Side-chain changes in an antibody Fv designed against a Prevotella HTH protein

The starting design was an antibody Fv that had no reliable predicted placement on its target, an HTH araC/xylS-type domain-containing protein from Prevotella. All structures and shifts in binding described here were computed, not measured.

Target: MLLEIQFQYLFDYRMRLAVLYLLDSDMAINDIGIKLGYDYQSHFCTAFKRKYGVSPIEYRAMQHAQDAKHEDV

Starting design: VH: EVQLQQSGAELVRPGASVKLSCTTSGFTSDDLAIHWVKQRPEQGLEWIGRLYPESDYKKYDPKFQGKATITVDTSSNTAYLHLSSLTSEDTAVYYCDGSELLTLSRYWGPGTSVTVSS VL: DIVMTQSPSSLTVTTGEKVTMTCKSSQSFLLPEISEILLTWYQQKPGQSPKLLIYWASDRASGVPDRFTGSGSGTDFTLSISGVQAEDLAVYYCQNTRGGLITFGAGTKLELK

The predicted pose of the binder on its target:
Amino acid sequence: MLLEIQFQYLFDYRMRLAVLYLLDSDMAINDIGIKLGYDYQSHFCTAFKRKYGVSPIEYRAMQHAQDAKHEDV
Amino acid sequence: EVQLQQSGAELVRPGASVKLSCTTSGFTSDDLAIHWVKQRPEQGLEWIGRLYPESDYKKYDPKFQGKATITVDTSSNTAYLHLSSLTSEDTAVYYCDGSELLTLSRYWGPGTSVTVSS
Amino acid sequence: DIVMTQSPSSLTVTTGEKVTMTCKSSQSFLLPEISEILLTWYQQKPGQSPKLLIYWASDRASGVPDRFTGSGSGTDFTLSISGVQAEDLAVYYCQNTRGGLITFGAGTKLELK
């Protein structure tokens, strides 16, 4: 019970930080995963997709496309 | 302890340039970002841009493209804001602030007053 | 181009009252739950630099009293102060990050009396 709650909070915290790195930088996906403590990019991408339903690459591309549509033109 | 020290007040002529400094200490993360923020008298905050000293990655608000240039000297832990072609609209207090994403920390410097007058 | 609209522009209240101010983003995020992560509140007391107040829309920064409560999601966010104190006299700014760009709202000025 207590250990699962601690693990869930760490997982959620890491996933929130992943979003900040994806949106606030051009950092490569593998580098984001390493910074957040994942040994392999695939483990990071699987974790992110479990949390948000899309891969980090997909999310970054989708959000950039949405941001470009809302830019002042 | 985290400290940000900013250079002193500047009085400059229209058309001139100015270079403001921000020296940091006490930050512990390699994801430190230095931001520059403008505040005109009795007005709100305007984000100018951000620099990551470790990677030299920079991002500017489009409104400040061509007006502002952010640089860093990592040997002295000093970031710089260069403002060119000054007008009365550049009269403001300029803050530097340091943020670390992993610790969710953000510390603001005391600000540097720039006055552009003929 | 994102616009962060804060309202009201100013508030005058007496000590002990509850105040509420809002921050609205002109654009939503593809995943609404992500919008909370990108929303920050700052407090700037007279003559001082801004200070981090609330991050992730609802989490208080270190040393911030629990009378400050952030809430909201999507495009609509709220900062509330229960039982306003004299030291809460400040301008409150919301901040959003989008596309790597930071945008501040115009601020809500809190005045007492």

Numbering runs sequentially along each chain. Binder residues are marked heavy or light, and the parent is the best design at that point.

With heavy R50K/T103E, predicted affinity stayed about the same. The model did place this variant: heavy K50 in CDR-H2 formed a salt bridge with target D24 and a hydrogen bond to its backbone, while heavy E103 in CDR-H3 found no lasting partner. Neither change was kept.

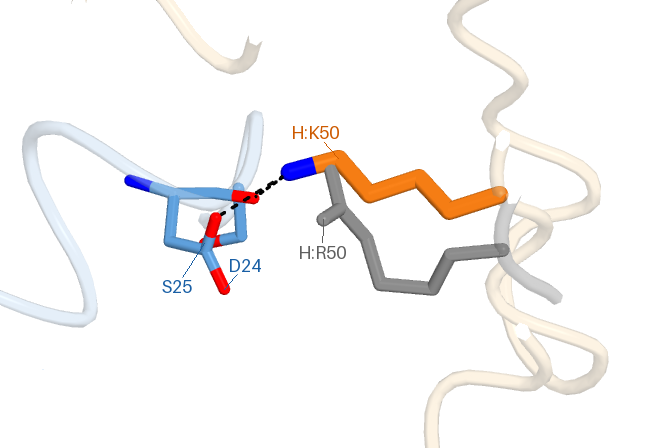
Heavy R50K beside target D24 and S25, with the old side chain gray, the new one orange and target residues blue. Dashes in these pictures mark polar contacts in a single prediction; the text goes by what most predictions agree on, which may be fewer bonds.

Heavy D31S/Y57H/T103L/L104D was predicted to weaken binding. The changes spanned all three heavy CDRs, but neither parent nor variant could be placed reliably, so contacts offered no explanation.

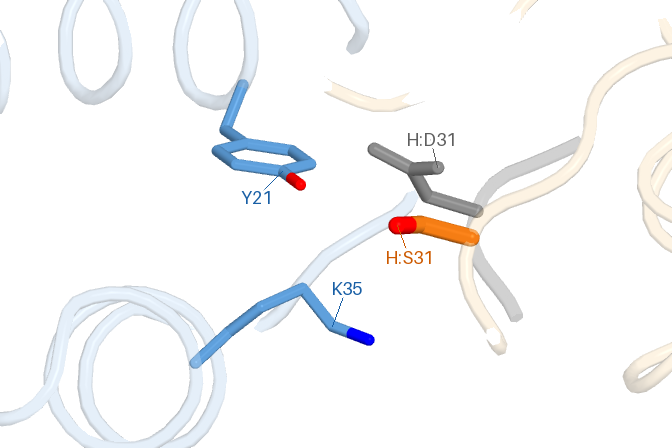
Heavy D31S with target Y21 and K35.

Heavy L101M, in CDR-H3, was computed to be roughly neutral. Swapping leucine for a more flexible hydrophobic side chain left the placement uncertain, and the starting design remained the parent.

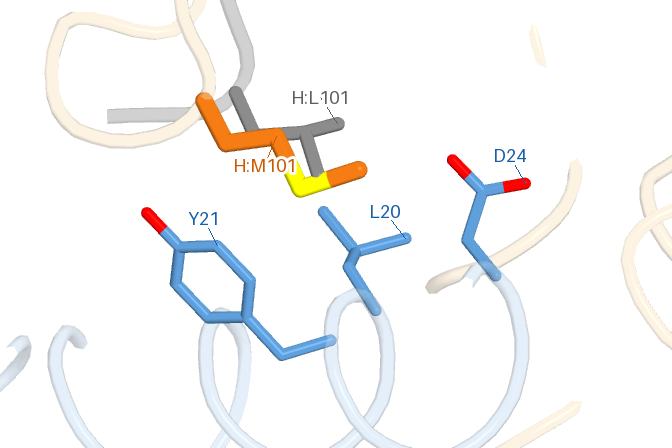
Heavy L101M with target L20, Y21 and D24.

Light E33D, in CDR-L1, increased predicted affinity greatly and became the parent. Shortening the acid by one methylene kept its charge, and the complex now had a defined arrangement. Light D33 itself made no consistent target contact in this model, so direct contacts did not explain the gain.

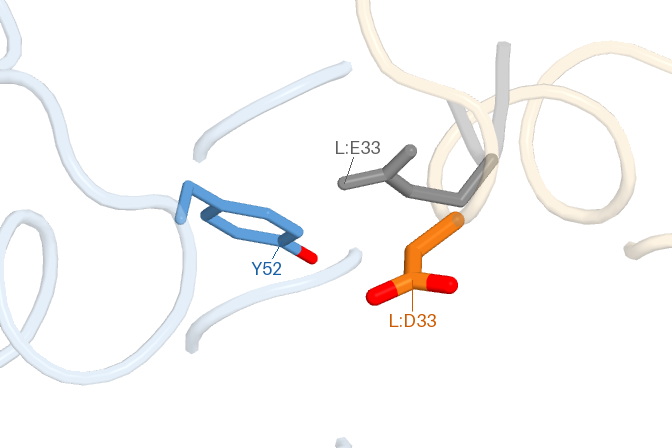
Light E33D with target Y52.

Heavy Y52H was expected to be a weaker binder. The CDR-H2 tyrosine had hydrogen-bonded to target D24 and rested against D24 and S25, where a helix runs into a loop. Histidine only grazed D24, probably because its smaller ring fell short. Nearby, heavy S55 lost its hydrogen bond to target D26 and heavy Y57 came off target S25.

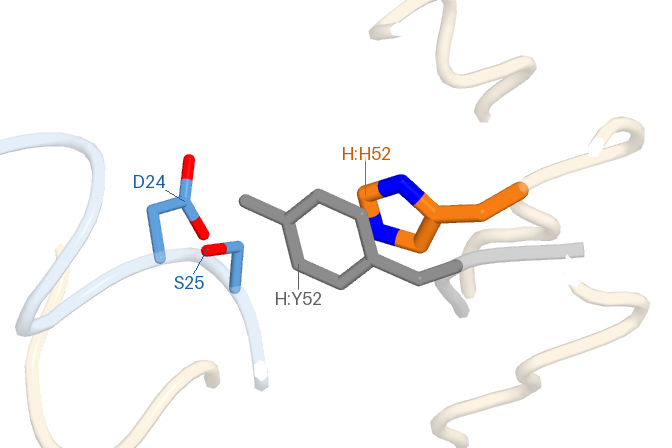
Heavy Y52H with target D24 and S25.

With heavy L101K, the modelled interface deteriorated sharply. Leucine had lain against target L20 and Y21. Lysine kept those contacts and added a salt bridge with target D24, but heavy Y52 lost its hydrogen bond to that aspartate and heavy L104 left target L17. Burying a charge on this hydrophobic patch may have cost more than the ion pair returned.

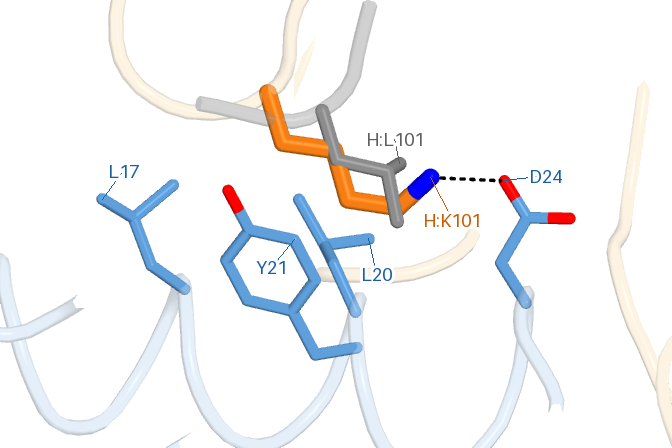
Heavy L101K with target L17, L20, Y21 and D24.

Heavy Y52A was computed to be unfavorable. Alanine gave up the ring's contacts with target D24 and S25, and heavy R50 lost its hydrogen bond to the D24 backbone. Together with the histidine result, this suggested that a large ring here supported neighboring contacts as well as its own.

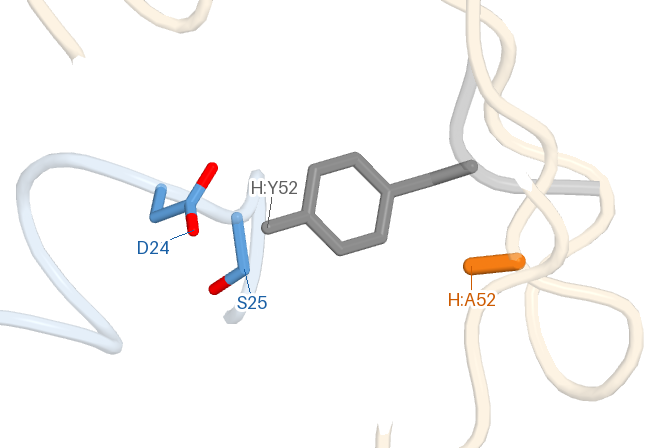
Heavy Y52A with target D24 and S25.

Predicted affinity decreased with light I34T. This CDR-L1 isoleucine had leaned on target Y52. Threonine did too, while also touching target V19 and hydrogen-bonding to target Y59. However, heavy Y52, S55 and Y57 each lost a contact along target D24 to D26, which probably outweighed the local gains.

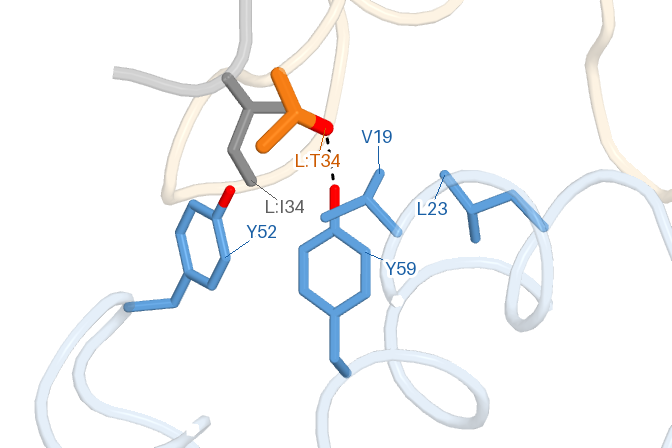
Light I34T with target V19, L23, Y52 and Y59.

Light L30F/R98K/G99K/G100D was expected to be a much weaker binder. The original residues had only brushed target L23, Q63, Q66 and D67, yet the variant had no dependable placement. Replacing two glycines may have strained CDR-L3, though no single change could be blamed.

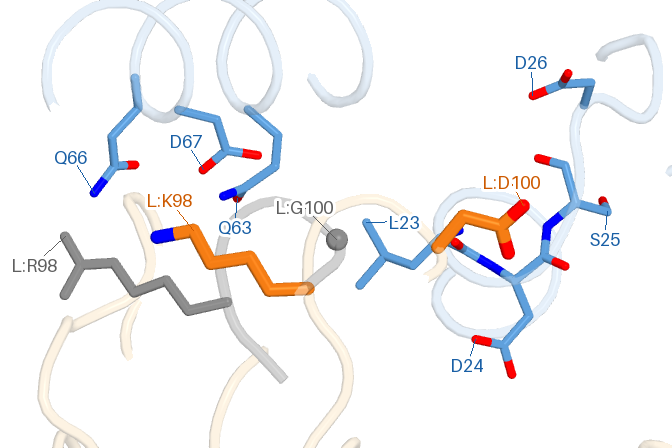
Light R98K/G100D with target L23 to D26, Q63, Q66 and D67.

Heavy L101I/L104G was predicted to weaken binding severely. In the parent, heavy L101 had covered target L20 and Y21, and heavy L104 had covered target Y13 and L17. The variant could not be positioned reliably. Removing a whole side chain at heavy 104 looked like the likelier cause, but that change was not tested alone.

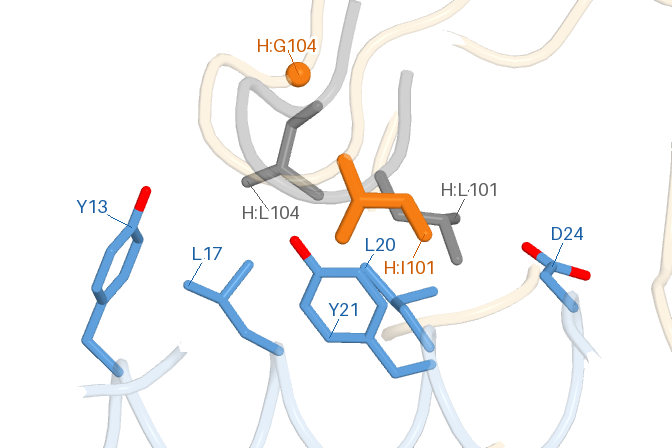
Heavy L101I/L104G with target Y13, L17, L20 and Y21.

Light F29Y, in CDR-L1, was computed to be strongly unfavorable. Phenylalanine had made no regular target contact, whereas tyrosine reached target Q63. Meanwhile, the backbone hydrogen bond of heavy L102 switched from target Y21 to Y13, heavy S55 released target D26, and light W56 left target L17. The added hydroxyl may have disturbed the loop enough to shift the whole Fv.

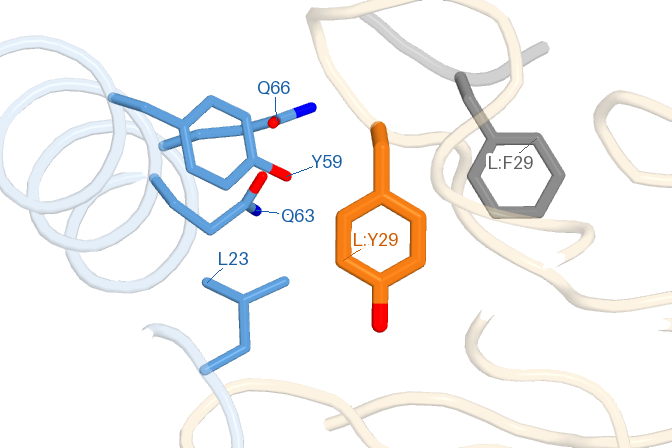
Light F29Y with target L23, Y59, Q63 and Q66.

With heavy L102R and light E36S, the modelled interface deteriorated. Heavy L102 had lain against target K35 and hydrogen-bonded through its backbone to target Y21. Arginine moved that bond to target Y13 and gained one to the K35 backbone, but it also brought two positive charges together, a plausible penalty. Light 36 had no consistent contact in either form.

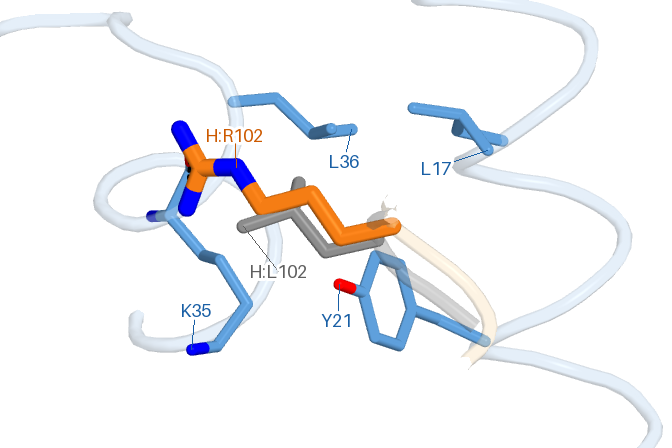
Heavy L102R with target L17, Y21, K35 and L36.

Heavy S55H/Y57N with light I37E/T97N decreased predicted affinity steeply. Heavy H55 lost serine's hydrogen bond to target D26, while heavy N57 and light N97 gained bonds to target D26 and D24, respectively. Light I37 had fitted against target R16, V19 and L20, where glutamate offered only a salt bridge with R16. Heavy R50 also lost its salt bridge with target D24. The new polar contacts apparently could not make up for these losses.

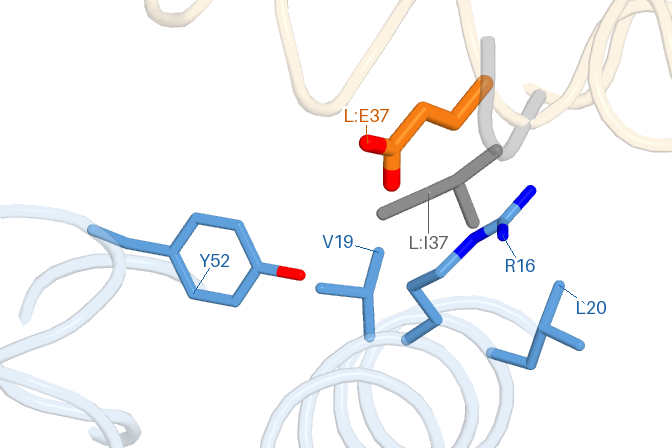
Light I37E with target R16, V19, L20 and Y52.

Heavy Y52W with light R98F was predicted to strengthen binding, and both were carried forward. Tryptophan still covered target D24 and S25, now hydrogen-bonding to the D24 backbone, which fitted the apparent preference for a large ring. In CDR-L3, phenylalanine settled against target Q66, which arginine had only skimmed. Either change, or both, could have supplied the gain.

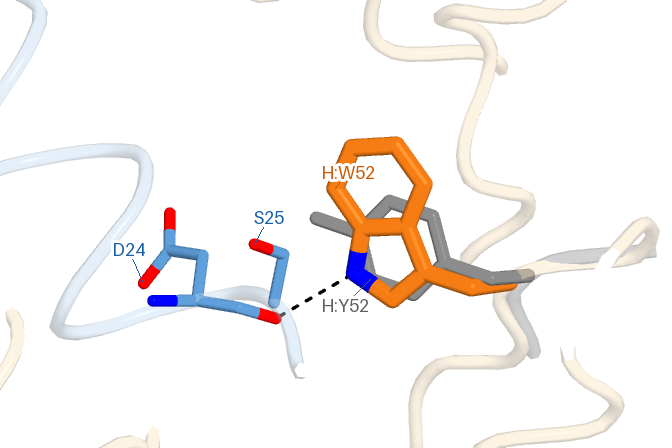
Heavy Y52W with target D24 and S25.

Heavy Y57Q/L104D was expected to be a far weaker binder. Tyrosine had rested on target S25 and D26, and leucine on target Y13 and L17, but the variant had no trustworthy placement. Losing the ring and putting an acid against a hydrophobic surface were both plausible causes.

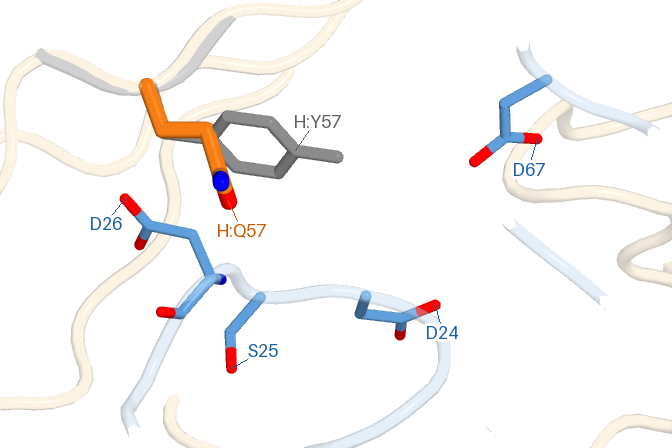
Heavy Y57Q, overlaid on the parent's pose, with target D24, S25, D26 and D67.

With heavy S29D/L101I and light L30T/E36V, the modelled interface improved, and all four were kept. Heavy I101 preserved leucine's contacts with target L20 and Y21, while heavy 29 in CDR-H1 still had no regular partner. Light T30 retained a glancing contact with target Q66 but not M62, and light V36 newly brushed target R16. These small differences did not clearly explain the gain.

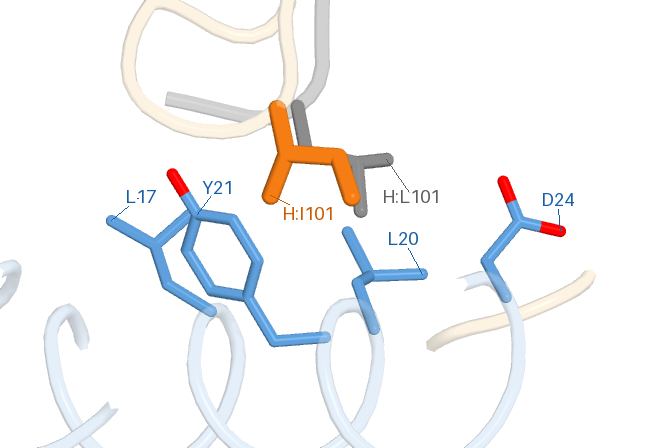
Heavy L101I with target L17, L20, Y21 and D24.

That variant was the best overall and was expected to be a far stronger binder than the start, with a confidently modelled interface. It carried heavy S29D/Y52W/L101I and light L30T/E33D/E36V/R98F.

Final design: VH: EVQLQQSGAELVRPGASVKLSCTTSGFTDDDLAIHWVKQRPEQGLEWIGRLWPESDYKKYDPKFQGKATITVDTSSNTAYLHLSSLTSEDTAVYYCDGSEILTLSRYWGPGTSVTVSS VL: DIVMTQSPSSLTVTTGEKVTMTCKSSQSFTLPDISVILLTWYQQKPGQSPKLLIYWASDRASGVPDRFTGSGSGTDFTLSISGVQAEDLAVYYCQNTFGGLITFGAGTKLELK

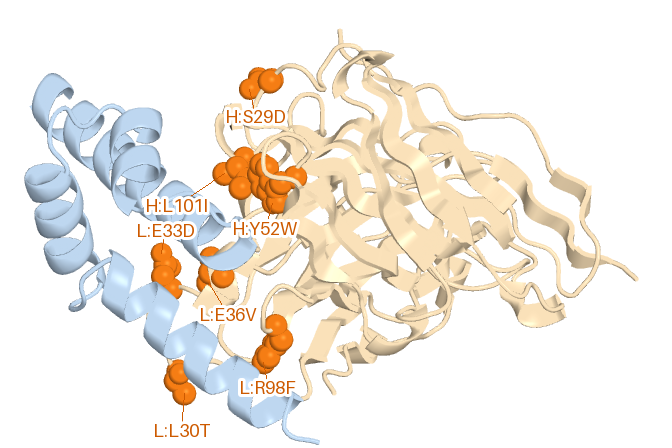
The whole final complex, with the target pale blue, the binder pale orange and side chains that differ from the start as orange spheres.

Overall, the predictions favored hydrophobic cover for the target's helical surface from Y13 to L23, supplied by aliphatic residues at heavy 101 and 104 and light 34, 37 and 38, plus light W56. Along target D24 to D26, they favored a large hydrogen-bonding aromatic at heavy 52, supported by the positive charge of heavy R50, the small hydroxyl side chain of heavy S55 and the ring of heavy Y57. Aspartate at light 33 was the only gain traced to a single change, and in the final model it paired with target R16 and hydrogen-bonded to target Y52. Heavy D30 and K59 added salt bridges with target K35 and E71, respectively.

The predictions disfavored smaller residues at heavy 52, lysine at heavy 101, threonine at light 34 and tyrosine at light 29. With less certainty, because the changes came in groups, they also argued against charges at heavy 102, heavy 104 or light 37, and against replacing the CDR-L3 glycines. A new hydrogen bond or salt bridge was generally not favored when it came at the expense of existing packing.